# Antibody Fv variants against RelE

The target was the addiction module toxin RelE from the Patescibacteria group.

Target sequence: MKLKIHYHRSNSGRNVISDYINLLDKKIQYEIYSFLKRFENDFHFRQYPHCKKITKDVFEIRIKIKDSYRILYGFIYNGAVVFLHIFKKKTNKIPKKDLKLAINRLKSYEQ

Starting heavy (HC) and light (LC) variable domains, each numbered sequentially: VH: EVQLQQSGPELVKPGASVKVSCKASGYDITRYAVYWVKQNHGESLEWIAYIYALLRYSFYNQKFQGKATVTLDKSSSTAFMHLNSLTSEDSAVYYCARLSLKSAFWGQGTLVTVSA VL: QAVVTQESALTTSPGETVTLTCRSSTGAITDGHYPNWVQEKPDHLFSGLIGVKSKRFPGVPARFSGSLTGDKAVLTITGAQTEDEAIYFCALAYNGHLVFGGGTKLTVL

Predicted structure:
């Protein structure tokens, strides 16, 4: 029921997801982490409209606060999730750069 | 070609420790989880732990918490499992495995016998 | 904690279709449990067969297929061969825990 969630780390070992979130306004940080806790614990929050499949292997979490945030994630064996990338959404579609970054990061696990 | 080569059989006394090695070849060992599995008397399988170096993460079956410790040495492409305070209940064949969404590779097994 | 149950033994003949089942004490098995199948041949030779979403791993013969039917995971061997005599384990994932079934010993006469 509760998902096992991992965070992509840079080559230097930095958690790329938390680094991004921790630079945001404290209220926004709280709301994002609260949303992620629901994603972790509540199957309903893992389905449309909160989550969407973007490619065969990459999915998005939709976080609506004042701004729209997206976390791109993928699955690894044993039912675990790897959070690959987070960004602020400014248009109706995911920028190609953000998607390519997530796809490439996912390929570093379990090719 | 992906291969997992485990260390040879161990015969040990109760209370001792053993360290099983699992040398990976044909791939970057850090990019996949290495799973450790216990096979009791050639029958049931129990998951012990995994280590995923790229994620800097190790995760243990609660049953084996405190009994098993998993580590990995990237330079030798080798994963290790250390079992402490051995009893006769620890006598088994132990496997390392690379398990993923797209593939599965198993080591040949390491027999550990705990005999007084 | 989840208990994964399989038939203890099954017997078939060359050319026949045989079905092995896998059940979970927690309820219906879904793709979210990452059901997969592993073959153990004599002398501790383990080979993965079927992975997530019932995909055959590379090099696995087409006679092996996986499915989810009703509440259970199913491994089907269509046209069993004598070399298929082995022990077959299913495995499920629960919150990052890997849980194995007890294994089915398949005899091919």
């Amino acid at each position: 029921m509760k998902l096992k969630i991992h965070y992509h780390r840079s080559n230097s070992g930095r958690n790329v997801i938390s680094d991004y979130i921790n630079l945001l306004d404290k209220k926004i940080q709280y709301e994002i982490y609260s949303f992620l806790k629901r994603f972790e614990n509540d199957f309903h929050f893992r389905q449309y409209p909160h989550c969407k499949k973007i490619t065969k292997d990459v999915f998005e979490i939709r976080i609506k606060i004042k701004d729209s945030y997206r976390i791109l994630y993928g699955f690894i064996y044993n039912g675990a999730v790897v959070f690959l990338h987070i960004f602020k959404k400014k248009t109706n579609k995911i920028p190609k750069k953000d998607l390519k970054l997530a796809i490439n990061r996912l390929k570093s696990y379990e090719q | 070609e992906v291969q997992l080569q485990q260390s040879g059989p161990e015969l040990v006394k109760p209370g001792a420790s053993v360290k099983v090695s699992c040398k990976a070849s044909g791939y970057d060992i850090t990019r996949y989880a290495v799973y450790w599995v216990k096979q009791n008397h050639g029958e049931s399988l129990e998951w012990i732990a995994y280590i995923y170096a790229l994620l800097r993460y190790s995760f243990y079956n609660q049953k084996f918490q405190g009994k098993a410790t998993v580590t990995l040495d990237k330079s030798s492409s080798t994963a290790f499992m250390h079992l402490n305070s051995l009893t006769s209940e620890d006598s088994a064949v132990y496997y390392c495995a690379r398990l993923s969404l797209k593939s599965a590779f198993w080591g040949q097994g390491t027999l550990v016998t705990v005999s007084a | 904690q989840a208990v994964v149950t399989q038939e203890s033994a099954l017997t078939t003949s060359p050319g026949e279709t045989v079905t092995l089942t896998c059940r979970s004490s927690t309820g219906a098995i879904t793709d979210g449990h990452y059901p997969n199948w592993v073959q153990e041949k004599p002398d501790h030779l383990f080979s993965g067969l079927i992975g997530v979403k019932s995909k055959r791993f590379p090099g696995v013969p087409a006679r092996f297929s996986g499915s989810l039917t009703g509440d259970k995971a199913v491994l089907t061997i269509t046209g069993a061969q004598t070399e298929d005599e082995a022990i077959y384990f299913c495995a499920l994932a629960y919150n990052g825990h890997l849980v194995f079934g007890g294994g089915t010993k398949l005899t091919v006469l």

All structures and binding effects described here were predicted by computation, and none was measured in a laboratory.

## HC Y35->F

HC Y35, in CDR-H1, packed against target Y77 and hydrogen-bonded to target N78. Owing to HC Y35->F, the complex was predicted to weaken, so the starting design remained the reference, the best design so far. The variant could not be placed reliably on the target. Phenylalanine lacks only the hydroxyl, which suggests that a polar group mattered beside target N78.

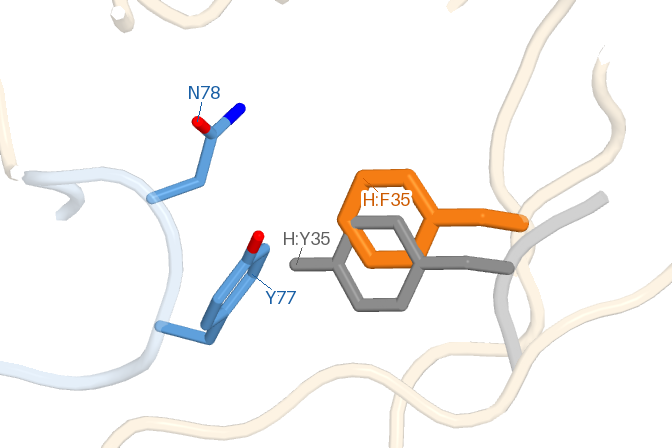
HC Y35->F beside target Y77 and N78, with the old side chain in gray, the new one in orange and target residues in blue. In every panel, a dashed line is a polar contact in that particular model; the discussion ignores those that don't recur across predictions.

## HC L99->N

HC L99, in CDR-H3, lay against target Y77. The binder with HC L99->N was predicted to fall far short of the reference and was dropped. No dependable binding mode emerged. A polar amide is probably a poor substitute for leucine's hydrophobic surface against an aromatic ring.

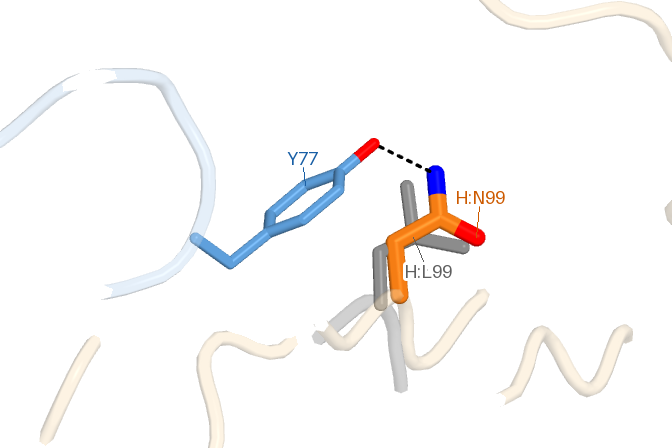
HC L99->N beside target Y77.

## HC Y35->N

This mutation put a small polar residue in place of the tyrosine that touched target Y77 and N78. Carrying HC Y35->N, the binder was about unchanged in predicted binding, and the reference stood. HC N35 only grazed target N78, and HC F59 lost contact with target K4. Since asparagine was tolerated and phenylalanine was not, polarity may have counted for more here than the ring.

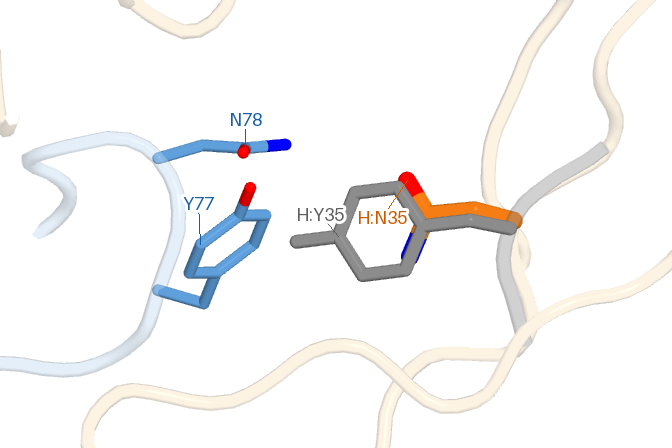
HC Y35->N beside target Y77 and N78.

## HC R31->K

HC R31, in CDR-H1, hydrogen-bonded to the backbone of target K107, S108 and E110 and packed on target S108 and Q111. The predicted verdict on HC R31->K was a roughly equivalent binder, and it was not adopted. Lysine retained only the packing on target Q111, while HC S100 came away from target E110. The arginine's hydrogen bonds apparently contributed little.

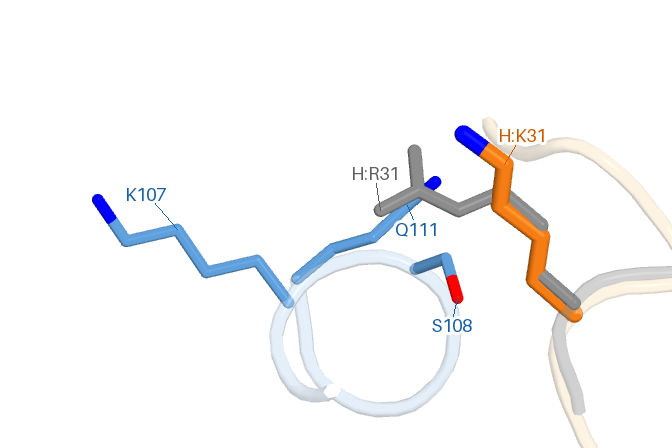
HC R31->K with target K107, S108 and Q111.

## HC Y57->F, LC K53->R and LC H97->R

HC Y57, in CDR-H2, packed on target K4 and H6 and hydrogen-bonded to that lysine. Neither LC K53 (CDR-L2) nor LC H97 (CDR-L3) touched the target consistently. With all three mutations, the variant was predicted to bind better and became the reference.

HC F57 kept the packing without the hydrogen bond, LC R97 brushed target N78, and LC R53 made no lasting contact. Elsewhere, HC Y50 gained packing on target H6, LC N95 gained a backbone hydrogen bond with target N78, and HC R31 lost its packing on target Q111. The improvement could not be assigned to any one mutation.

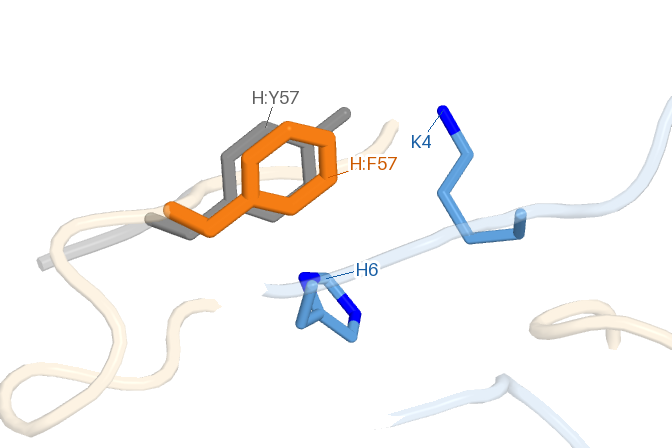
HC Y57->F beside target K4 and H6.

## HC R56->Y

HC R56, in CDR-H2, packed on target R9 and G13, bringing two positively charged arginines close together. After HC R56->Y, the complex was predicted to hold about as well as before, so arginine stayed. Tyrosine covered the same residues without the charge, but LC N95 lost its contacts with target K4 and its backbone bond to target N78. Either those losses offset the relief, or the repulsion had cost little.

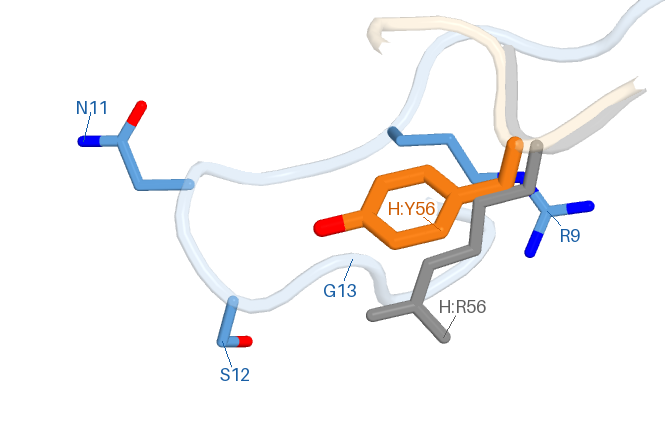
HC R56->Y near target R9, N11, S12 and G13.

## HC Y50->T

In the reference, HC Y50 of CDR-H2 hydrogen-bonded to target H6 and packed on both target H6 and N78. The binder with HC Y50->T underperformed the reference in the prediction and was set aside. Threonine had no persistent target contact, probably being too short to bridge the two residues. LC N36 gained packing on target Y77, but HC R56, HC F59 and LC Y34 each lost some.

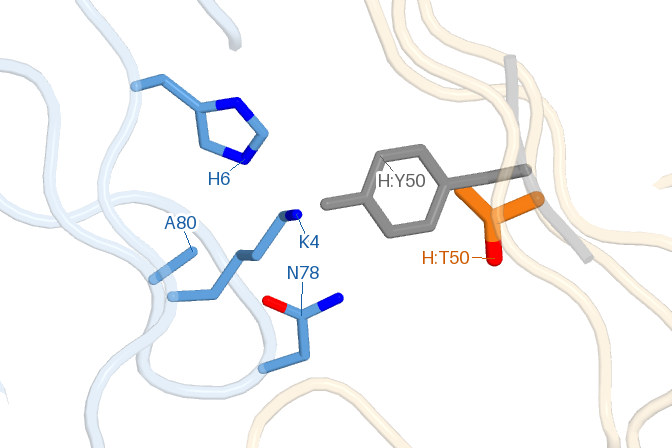
HC Y50->T with target K4, H6, N78 and A80.

## HC Y32->H

HC Y32, in CDR-H1, rested against target E110 in the C-terminal helix. Carrying HC Y32->H, the binder showed improved predicted binding and became the new reference.

Histidine packed on the terminal residue, target Q111, and hydrogen-bonded to its backbone. New hydrogen bonds also joined HC S100 to the target Q111 backbone, the HC K102 backbone to that of target E110, and HC R31 to target N11. HC Y52 and L54 lost packing on target I76 and Y109, respectively. The smaller ring may have let the target's C-terminus settle closer to CDR-H3.

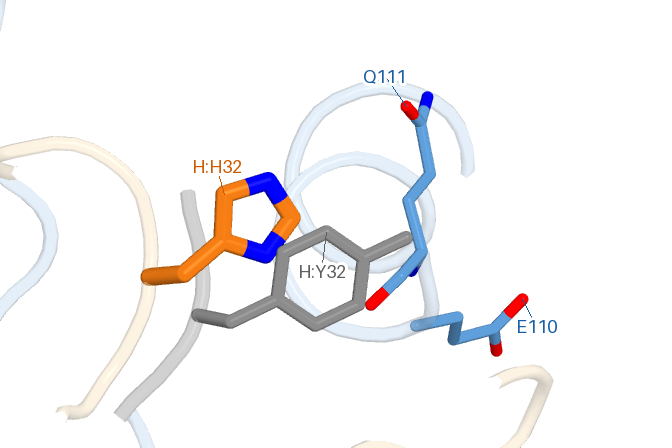
HC Y32->H beside target E110 and Q111.

## HC Y52->F, HC R56->F and LC R97->H

In CDR-H2, HC Y52 packed on target Y109 and HC R56 on target R9, while LC R97 lightly touched target N78. The predicted verdict on the three mutations together was a severely impaired binder, and none was kept.

Both phenylalanines preserved the packing, with HC F56 also reaching target G13, but LC H97 had no stable contact. HC R31 and L54 gained packing on the target helix, whereas HC Y35 lost packing on target N78, HC Y50 lost it on target H6, and HC R31 lost its bond to target N11. These shifts did not clearly explain so large a drop or single out one mutation.

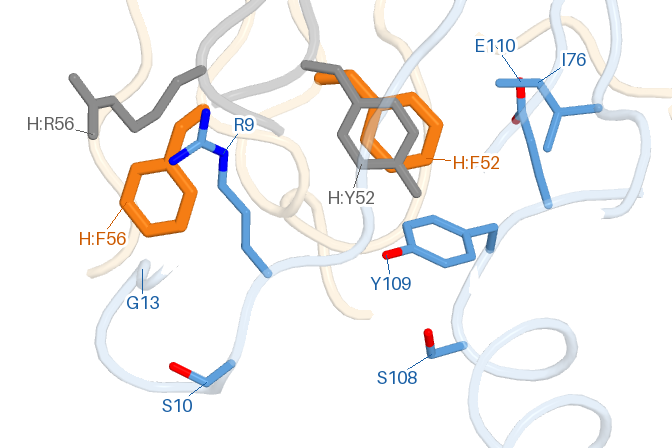
HC R56->F and HC Y52->F with target residues including R9, G13, I76 and Y109.

## HC L55->M

HC L55, in CDR-H2, packed on target H6 and Y109. The HC L55->M variant was expected to bind the target better and took over as the reference. Methionine kept target Y109 and exchanged target H6 for H8 and R9. HC F57 moved from target K4 to Y109, and HC R31 and Y35 lost contacts with target N11 and N78, respectively. The longer, flexible side chain probably fitted better between the target's loop and helix.

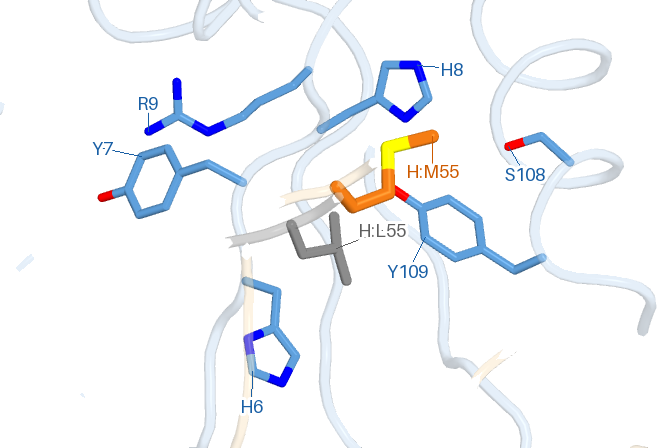
HC L55->M among target H6, H8, R9 and Y109.

## HC R31->P

By this stage, HC R31 only skimmed target N11 and S108. Owing to HC R31->P, the modelled complex weakened, and the mutation was discarded. Proline made no sustained target contact, although HC Y52 regained packing on target I76. With so little contact to lose, and lysine tolerated earlier, the likely cause was proline's constraint on the CDR-H1 backbone or the loss of positive charge.

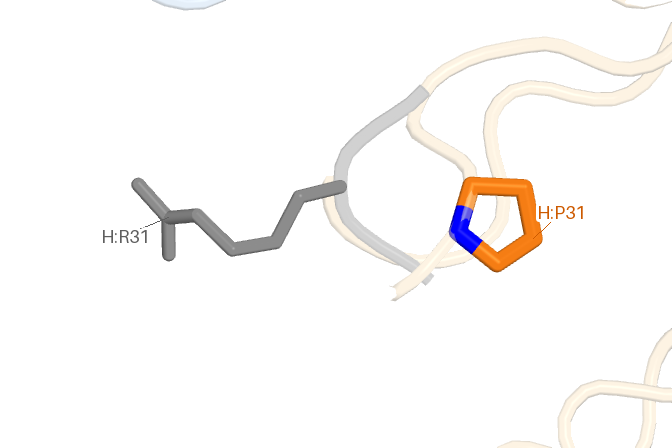
HC R31->P, with the old binder laid onto the new pose and no target residue close enough to draw.

## HC R56->N

HC R56 lay against target R9 and G13, still close to a like charge. The binder with HC R56->N was predicted to do worse than the reference, which was retained. Asparagine made only glancing contact with target R9. Tyrosine had also removed the charge but kept the packing and held level, so a side chain large enough to cover this loop seemed to matter more than avoiding repulsion.

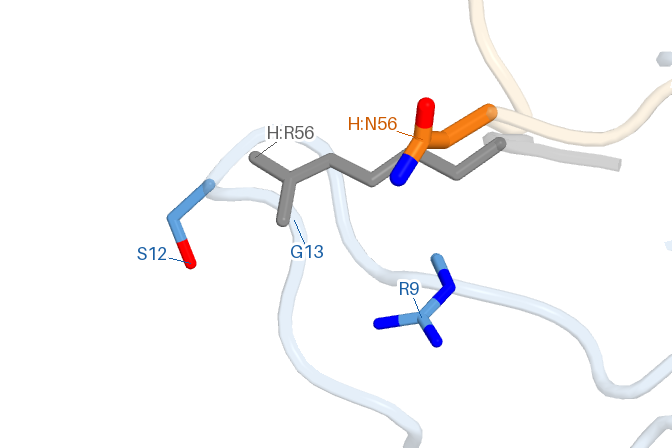
HC R56->N near target R9, S12 and G13.

## HC Y35->L, HC M55->E and LC Y34->M

HC Y35 touched target Y77 and N78, HC M55 packed on target H8, R9 and Y109, and LC Y34, in CDR-L1, packed on target Y77 and G79. Carrying all three mutations, the binder was greatly impaired in predicted binding and was not pursued. Its position on the target was too uncertain to assign contacts. Removing two rings around target Y77, losing polarity beside target N78 and charging a packing site could each have contributed.

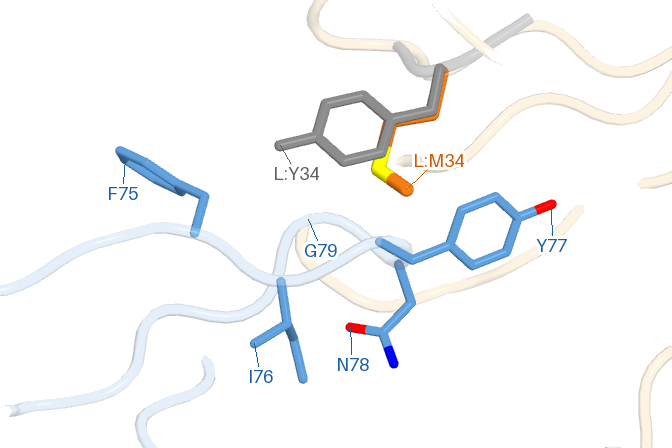
LC Y34->M with target F75 through G79, the variant laid onto the earlier design's pose.

## LC G96->Y

LC G96, in CDR-L3, formed a backbone-to-backbone hydrogen bond with target N78. The predicted verdict on LC G96->Y was a much poorer binder, so glycine stayed.

Tyrosine kept a backbone bond to target N78 and added packing on target L3, K4, G79 and A80. HC Y50 gained a hydrogen bond to target N78, and HC K102 a salt bridge with target E110. However, the bonds from HC Y35 to target N78 and from LC N95 to the target K2 backbone disappeared, as did HC Y50's packing on target H6. Despite its added contacts, the ring probably crowded a tight site or strained a turn suited to glycine.

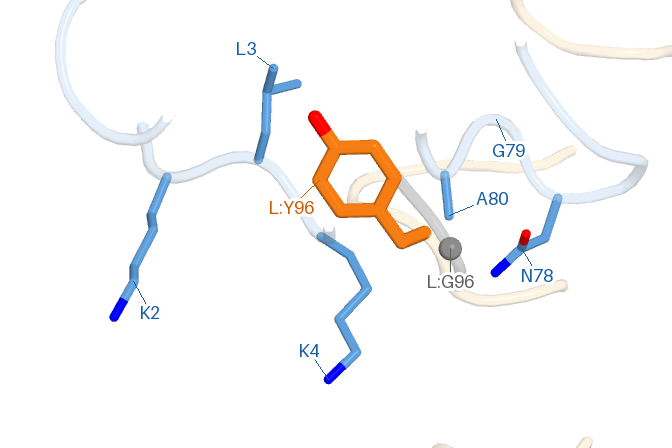
LC G96->Y among target K2, L3, K4, N78, G79 and A80.

## HC L101->K

HC L101, in CDR-H3, packed on target Y77. The HC L101->K variant was predicted to bind better and became the reference. Lysine kept that contact, added packing on target I76 and E110, and hydrogen-bonded to the target F75 backbone. HC K102 gained a salt bridge with target E110, and LC R97 a backbone bond with target N78. Lysine's hydrocarbon stem probably stood in for leucine while its amine reached a backbone carbonyl.

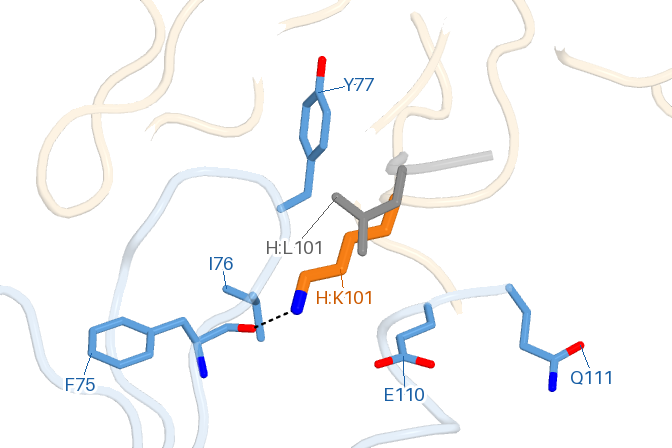
HC L101->K among target F75, I76, Y77, E110 and Q111.

## The resulting design

The best design overall carried HC Y32->H, L55->M, Y57->F and L101->K, together with LC K53->R and H97->R. It was predicted to bind far better than the starting design, with a confidently modelled interface.

Final sequence: VH: EVQLQQSGPELVKPGASVKVSCKASGYDITRHAVYWVKQNHGESLEWIAYIYALMRFSFYNQKFQGKATVTLDKSSSTAFMHLNSLTSEDSAVYYCARLSKKSAFWGQGTLVTVSA VL: QAVVTQESALTTSPGETVTLTCRSSTGAITDGHYPNWVQEKPDHLFSGLIGVRSKRFPGVPARFSGSLTGDKAVLTITGAQTEDEAIYFCALAYNGRLVFGGGTKLTVL

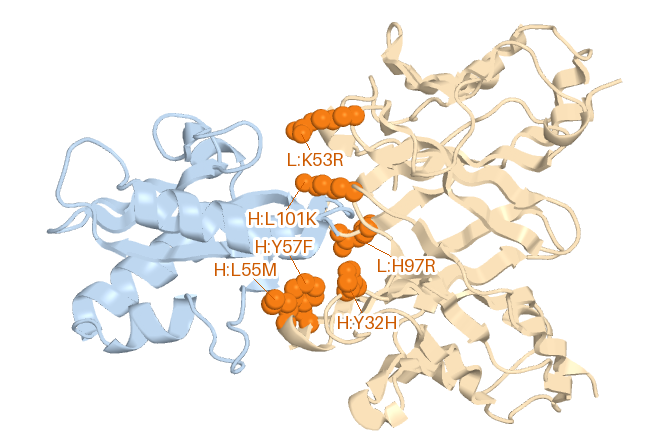
The whole final complex, with the target in pale blue, the binder in pale orange and side chains that differ from the start as orange spheres.

## What the predictions favor against RelE

Target Y77 and N78 formed the center of the interface. The predictions favored hydrophobic leucine at HC 99, a polar side chain at HC 35, tyrosine at HC 50 bridging to target H6, and glycine at LC 96. LC Y34 and N36 also held target Y77, though neither was varied alone.

At the target's C-terminus, they favored histidine at HC 32 against Q111 and lysine at HC 101, spanning F75 to Y77 and E110, with HC K102 pairing with that glutamate. Around target H8, R9 and Y109, they favored flexible methionine at HC 55 and a large residue, arginine or tyrosine, at HC 56.

They argued against phenylalanine at HC 35, asparagine at HC 99, short side chains at HC 50 or 56, proline at HC 31, and a bulky ring at LC 96, even one that added contacts.